The target is the AbiJ-NTD4 domain-containing protein of Xanthomonas bromi.

Target sequence: MSNYFSDRELGPRARTEQTMSPVAWAGIAVLVEALASSGSFGASYPQECPDGHAICGNDTDMLKSAIESEMEGLSWPLQRDEVDEGDFRRTRKPWAPQTLIALDFIEFVWRCVARPIPGKLHDYYRHHHLSFDGAEGRSAFVSDVNRILARNGLAYEINESGEVRRILPAIVDDLLARTYFRTGDKTLDVMLEETRRKFTDPATSPRPE

Starting minibinder sequence: SDTLNPAQMAQFERNFQRGFRRMIRAYRADVAAQDAALAGTGETPGERYARRSRRLFAHWEKFVEDLTKSFVRLQ

Here is the predicted structure of the unmutated complex.
Amino acid sequence: MSNYFSDRELGPRARTEQTMSPVAWAGIAVLVEALASSGSFGASYPQECPDGHAICGNDTDMLKSAIESEMEGLSWPLQRDEVDEGDFRRTRKPWAPQTLIALDFIEFVWRCVARPIPGKLHDYYRHHHLSFDGAEGRSAFVSDVNRILARNGLAYEINESGEVRRILPAIVDDLLARTYFRTGDKTLDVMLEETRRKFTDPATSPRPE
Amino acid sequence: SDTLNPAQMAQFERNFQRGFRRMIRAYRADVAAQDAALAGTGETPGERYARRSRRLFAHWEKFVEDLTKSFVRLQ
Repeated sequence: MSNYFSDRELGPRARTEQTMSPVAWAGIAVLVEALASSGSFGASYPQECPDGHAICGNDTDMLKSAIESEMEGLSWPLQRDEVDEGDFRRTRKPWAPQTLIALDFIEFVWRCVARPIPGKLHDYYRHHHLSFDGAEGRSAFVSDVNRILARNGLAYEINESGEVRRILPAIVDDLLARTYFRTGDKTLDVMLEETRRKFTDPATSPRPE
Repeated sequence: SDTLNPAQMAQFERNFQRGFRRMIRAYRADVAAQDAALAGTGETPGERYARRSRRLFAHWEKFVEDLTKSFVRLQ
């Protein structure tokens, strides 16, 4: 639900931003931290019941270690704010990782999430034993991330296969598609046609052909 | 919401032509330097084509990003 008043008055925000902003990153961070709080990483990074034989959540230390080993410069918690201890001043410092790292992180999370389904209550430890719906969890993640990217005008989307891809404004896309290459070098013209095709390649893209 | 009036569209097309020519010049300089650095190393024609294609793709990506920014500035 990203169709707010301003979207209806002005149209949806143009997807022209190439750089991950601190505001966009904060949205992604809140989403992912909520996923961790719900146990949505438990299929990939299980917290096991002390009695064994069941998963009861996700092991946040394992998740933190995996993020730090896979993603240069990222750590848990995902946001980097310094907060002074003064009575009057608790200031969040805006921060985002480098854009390519942020995009790789989105793909990493997609590979790790699954919707936790509470089953048997284990009353002694006051937790549920969990099973997981990976397809539903990943699809919900795709929807939520794409909403954040769209609201922030970022020129990216993640598909249902967990791949982040660049998107273009329609006018730019149309101009590129209808351009006829005549450089005076036939080999270069062929290479340009191949490059344009690869850049929007339907064979590696979930976009309809 | 992503529309240009006719004057803006004409300017966008000029920006395209200028940026495209700049991309081609940058690509040619880049691969000329690579060709010289790899001269005498036994690179096959197929390997040269693939190497040059990767360079063209990188230059194309930059051209498209710059074109998109110029579109935003026109609005």

All structures and binding changes here are computer predictions, not laboratory measurements.

## Variant 1

F16L/E61R scores level with the starting design, which remains the template, the best design so far, until a variant scores above it. On binder helix 1, L16 keeps target L175 and trades T179 for F181. On helix 2, reversing the charge at position 61 gives up a salt bridge to target R166 and packing against F199 for contact with Q18.

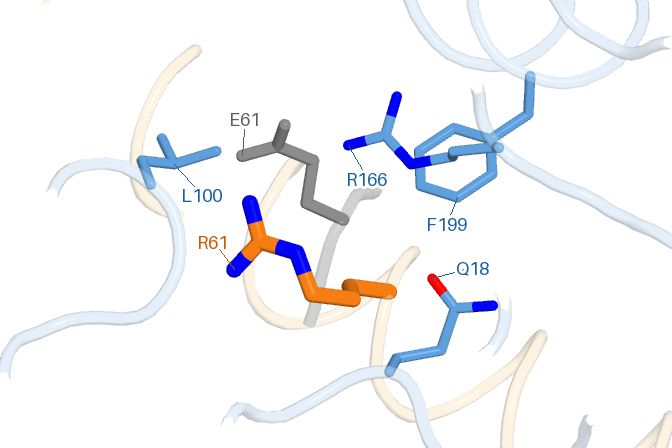
E61R with target Q18, L100, R166 and F199; the old side chain is gray, the new one orange and target residues blue. In every panel, a dashed line is a polar contact in that particular model; some don't hold up in repeat predictions, and the text doesn't count them.

## Variant 2

F20L/F71L leaves the modelled interface about as good as before. Of target F181, T183 and L192, binder position 20 keeps only F181; of target P169, I171 and V172, position 71 keeps only P169. Both side chains remain hydrophobic, which may soften the loss.

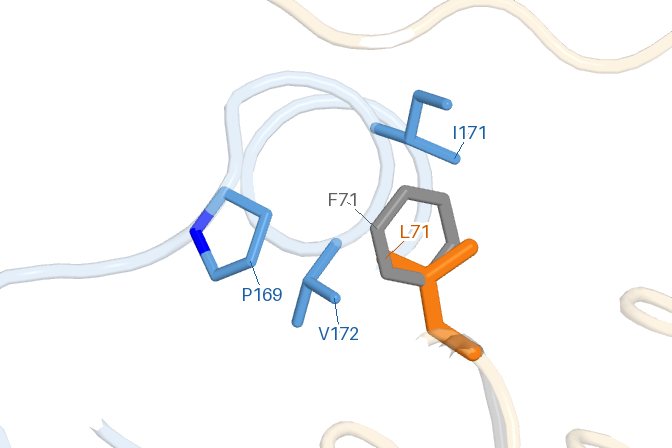
F71L, overlaid beside target P169, I171 and V172.

## Variant 3

L56K/L67V scores far below the template, and the binder can no longer be placed reliably. In the template, L56 on helix 2 lies against target L188, M191 and L192, while binder L67 only grazes the target. Burying a lysine in that hydrophobic patch is a plausible cause, although the mutations are not tested separately.

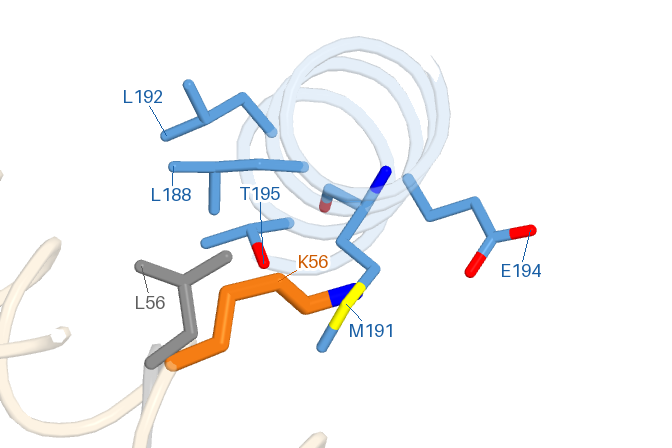
L56K, laid onto the template's pose, with target L188, M191 and L192.

## Variant 4

Y49R/R52H is expected to make little difference. On binder helix 2, Y49 lies against target M191 and hydrogen-bonds to E194. Arginine forms a salt bridge with that glutamate instead, perhaps a fair exchange. Binder position 52 stays at the fringe of target M191.

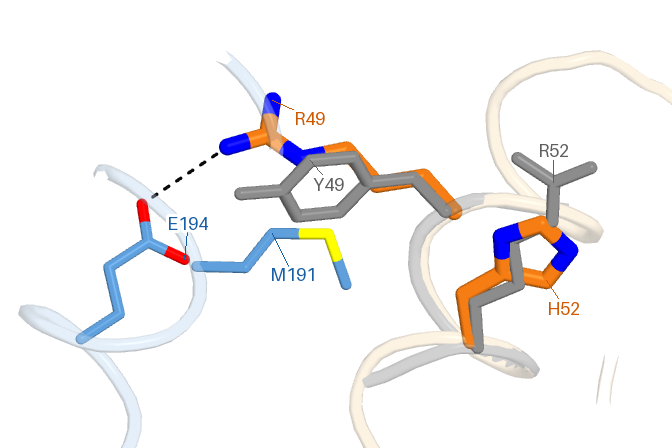
Y49R and R52H, overlaid beside target M191 and E194.

## Variant 5

With M9F/I24L, the score hardly moves. On binder helix 1, F9 meets target I171 as methionine did, while L24 draws back from target L188 and L192. The salt bridge from binder E13 to target R178 also disappears, suggesting that it is dispensable.

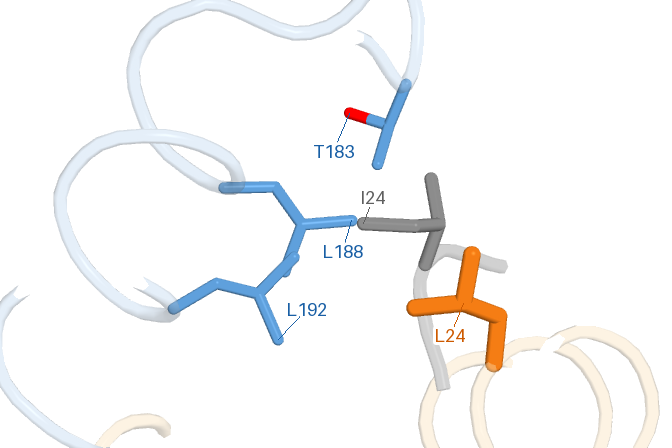
I24L with target T183, L188 and L192.

## Variant 6

I24V/L67I scores alongside the template. The shorter V24 only brushes target T183 and L188, and binder position 67 remains marginal. Elsewhere, binder D2 gains a hydrogen bond to the backbone of target A170, and binder F16 reaches target L176, possibly offsetting the lost packing.

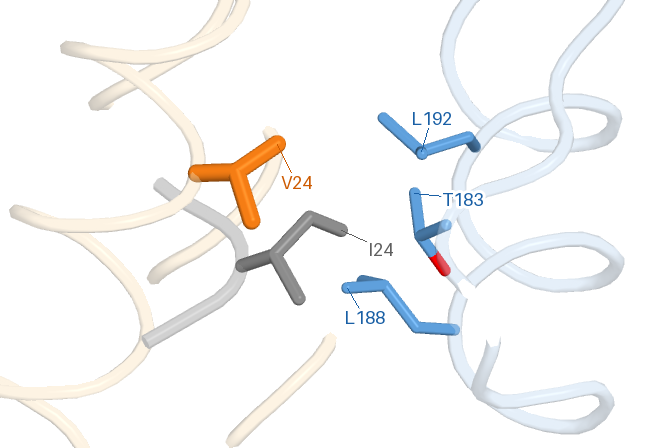
I24V with target T183, L188 and L192.

## Variant 7

Y49F/L67Y is expected neither to help nor to hurt. Without the hydroxyl, binder F49 still rests on target M191 but cannot hydrogen-bond to E194. The larger Y67 reaches target V172 and L175, while binder F12 loses both, along with I171. One ring seems to take over from another.

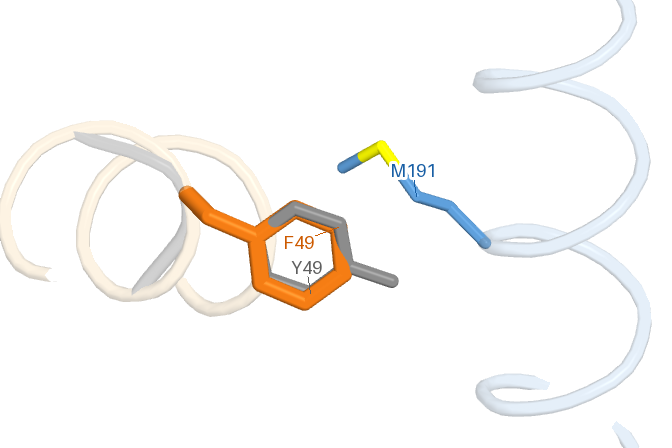
Y49F, overlaid beside target M191.

## Variant 8

E13Q/R28K brings no clear change in score. On binder helix 1, neutral Q13 loses the salt bridge to target R178 and finds no lasting partner. Binder R28 only skims target T183, D185 and L188, and lysine skims L188 alone, so there is probably little to lose there.

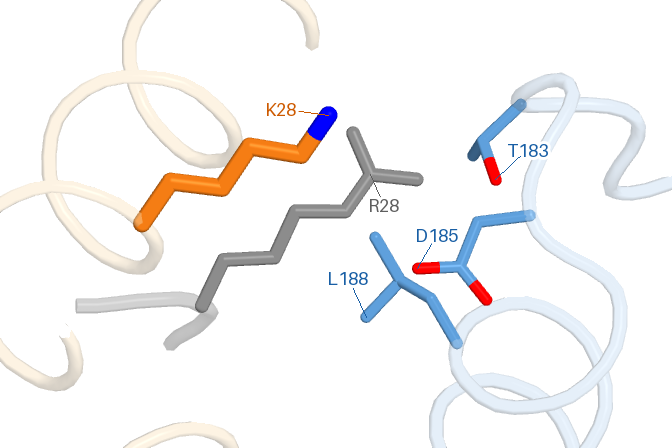
R28K with target T183, D185 and L188.

## Variant 9

With F16L/F57Y, the modelled interface improves, and this variant becomes the template. On binder helix 2, Y57 retains target K198 and F199, exchanges T195 for L100 and adds a hydrogen bond to R166. Tyrosine suits such a site, offering a ring for packing and a hydroxyl for a polar neighbor.

Binder L16 contacts target L175 and F181, as in variant 1, which brought no gain. That points toward F57Y, but E61R could have masked a benefit of F16L there.

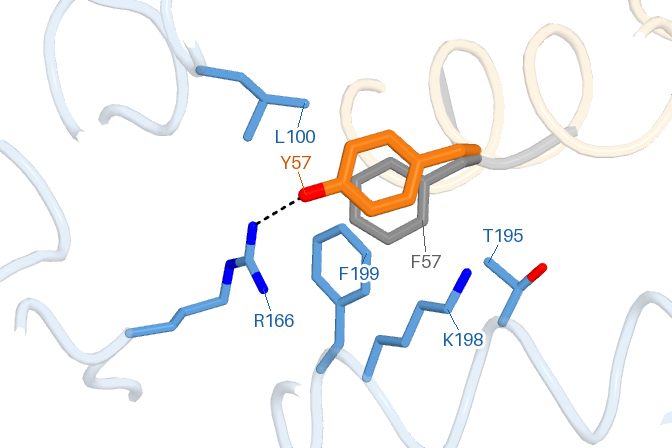
F57Y, overlaid among target L100, R166, T195, K198 and F199.

## Variant 10

Y27F/F63H scores about the same as the new template. Binder F27 keeps its contact with target L188, which evidently needs no hydroxyl. The smaller, more polar H63 on helix 2 loses target F181 and nearly leaves L176, and binder L16 loses packing too. The contacts do not explain why this costs so little.

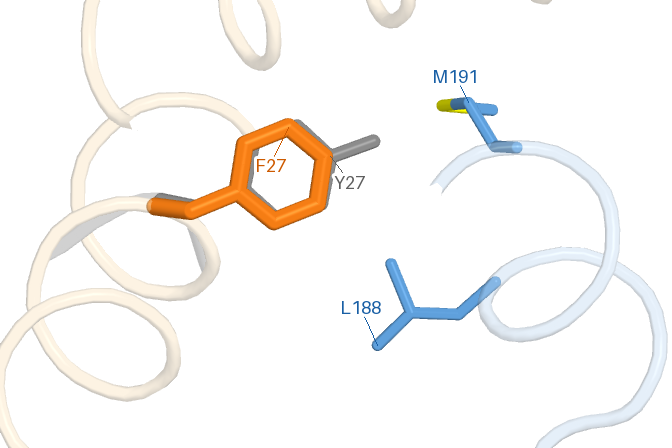
Y27F with target L188 and M191.

## Variant 11

F20D/R48K scores above the template, and both mutations are carried forward. Binder D20 keeps target F181 but gives up L192, which binder M23 now contacts, and binder V64 gains target Q18. Position 48 on helix 2 has no consistent target contact before or after.

Aspartate is an unusual replacement for a ring beside hydrophobic residues. Repacking by its neighbors may contribute, but the contacts offer no clear explanation, and neither mutation can be credited alone.

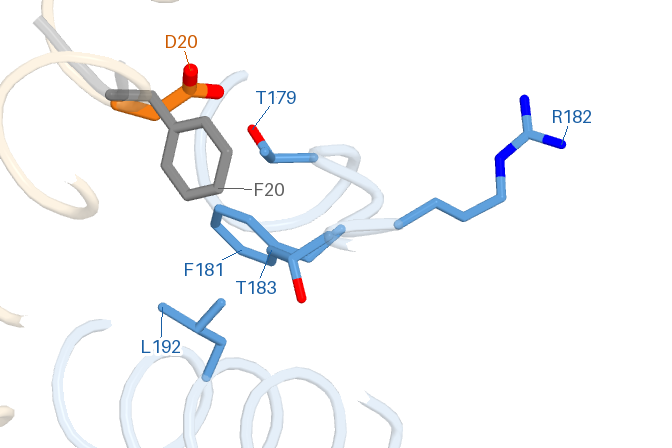
F20D with target T179, F181, R182, T183 and L192.

## Variant 12

L4Y/K69I is expected to hurt considerably. Y4, in the binder's opening loop, still meets target I171. On helix 2, I69 keeps target T16 but cannot replace lysine's salt bridge to E17. Binder F12 also loses target V172, and binder E13 and L16 lose target L175. Either the missing charge pair or the loosened helix 1 could be responsible.

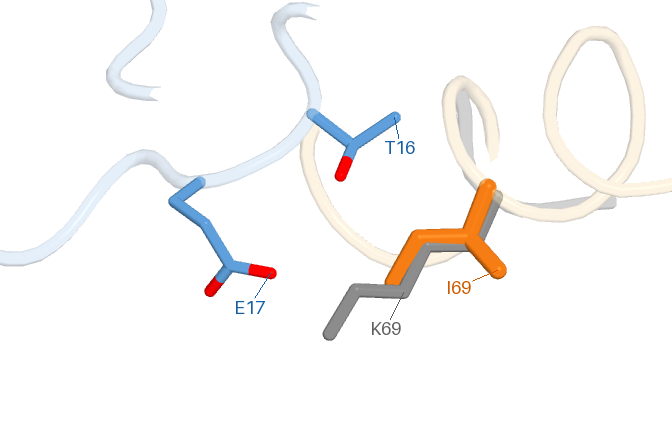
K69I with target T16 and E17.

## Variant 13

D20F/E61R scores below the template. The restored F20 regains target T183 and L192, while binder M23 loses L192. Binder R61 keeps target F199 and adds Q18, but may place a positive charge uncomfortably near target R166. Since variant 1 tolerated E61R, the drop hints that aspartate is preferred at position 20, without proving it.

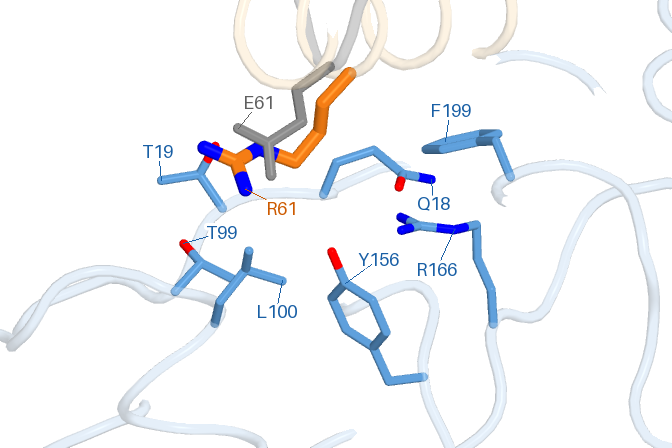
E61R with target Q18, Y156, R166 and F199.

## Variant 14

With W60I/L67V, the modelled interface deteriorates sharply. W60, on binder helix 2, spans target F181, L192, T195, R196 and F199, whereas isoleucine reaches neither F181 nor R196. Binder V67 loses the contact that leucine now makes with target L176. Removing the broad indole ring is a likely cause, although L67V also figured in the large drop of variant 3.

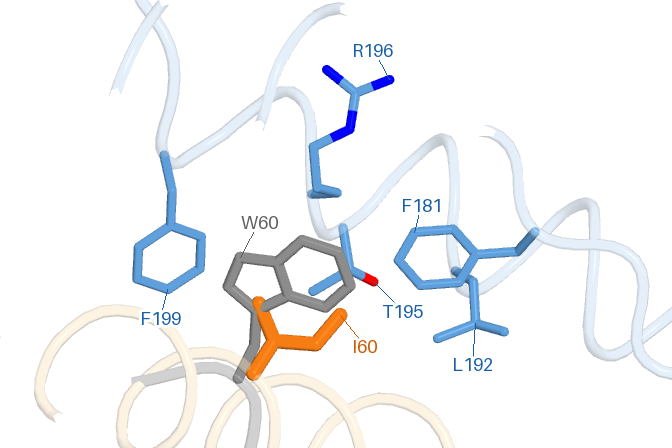
W60I with target F181, L192, T195, R196 and F199.

## Variant 15

Y57V/F71Y falls far below the template. Binder V57 touches only target L100, losing K198, F199 and the hydrogen bond to R166. Binder Y71 keeps target P169, I171 and V172, though neighboring V72 loses target A14. The contacts therefore point mainly to the missing tyrosine at position 57.

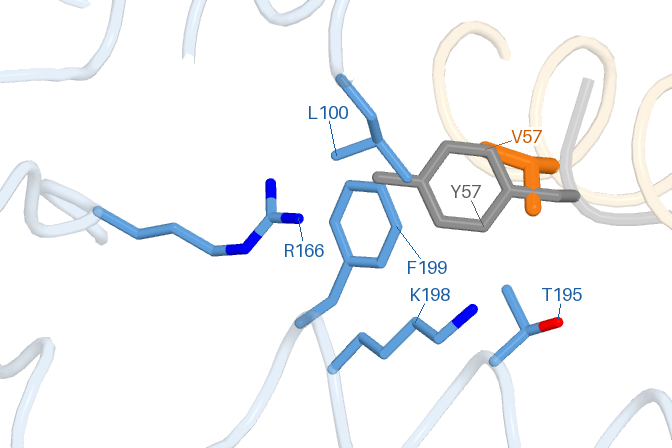
Y57V with target L100, R166, K198 and F199.

## Variant 16

E13M/E65L is expected to hurt a great deal. Binder M13 still lies against target L175. On helix 2, L65 removes a like-charge pairing with target E17, but also a hydrogen bond to the backbone of target Q18, and binder K69 loses its salt bridge to E17. This polar network may be worth more than the repulsion costs, although binder L16 and V64 lose packing as well.

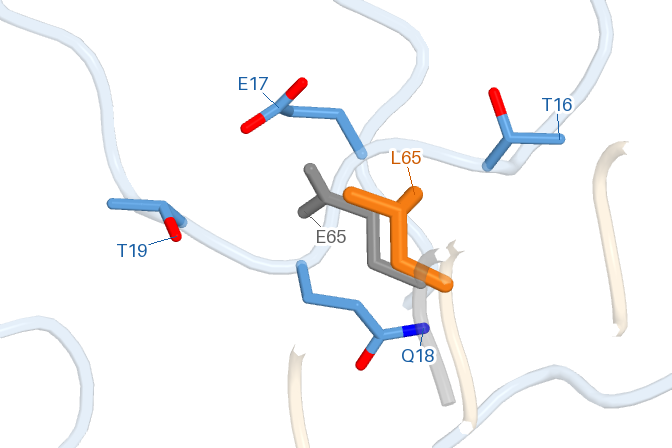
E65L with target T16, E17, Q18 and T19.

## Variant 17

F63E/L67D scores far below the template. Binder F63 and L67 both cover target L176; E63 makes no stable contact, and D67 scarcely reaches it. Earlier templates tolerated histidine at 63 and isoleucine or tyrosine at 67, so the likely problem is bringing carboxylates against a hydrophobic surface.

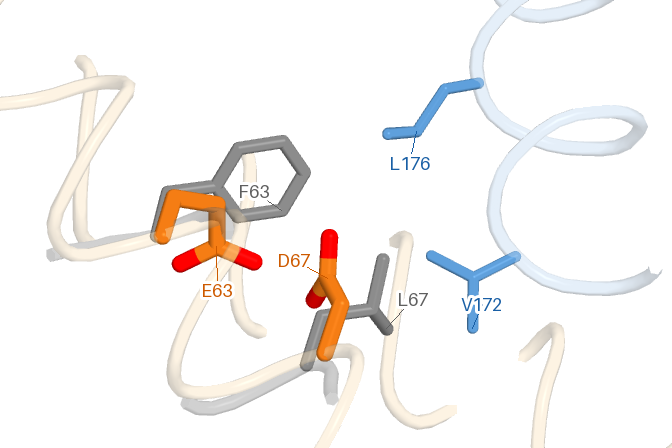
F63E and L67D with target V172 and L176.

## What the target wants

The best design is variant 11, which carries F16L/F20D/R48K/F57Y, scores above the start and has a confidently predicted interface.

Final sequence: SDTLNPAQMAQFERNLQRGDRRMIRAYRADVAAQDAALAGTGETPGEKYARRSRRLYAHWEKFVEDLTKSFVRLQ

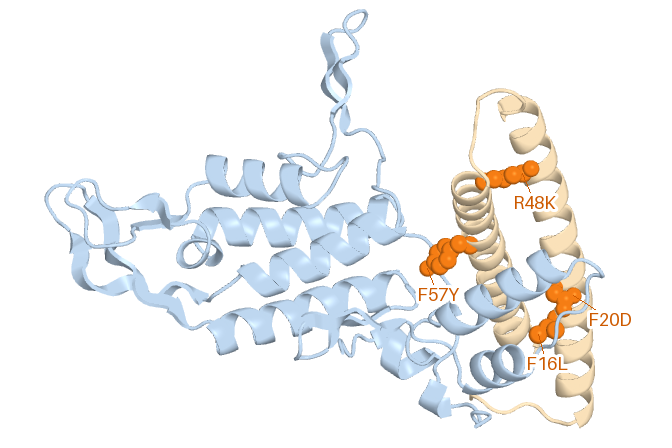
The final complex, with the target pale blue, the binder pale orange and the side chains changed by F16L/F20D/R48K/F57Y as orange spheres.

Because the mutations come in pairs, preferences at single positions are inferences. The predictions favor a hydrophobic core on binder helix 2: leucine at 56 against target M191 and L192, tryptophan at 60 reaching from target F181 to F199, and tyrosine at 57 hydrogen-bonding to target R166. They also favor uncharged residues at binder 63 and 67 beside target L176, and binder E65 and K69 as polar partners for the target loop from T16 to Q18.

Helix 1 appears more forgiving, accepting leucine at 16, aspartate at 20 and other aliphatic residues at 24. Binder position 49 takes an aromatic residue or arginine, and 71 takes phenylalanine or leucine. The predictions argue against adding charge at binder 56, 63 or 67, replacing the rings at 57 or 60 with smaller side chains, and making 65 or 69 hydrophobic. Valine at 67 also remains suspect.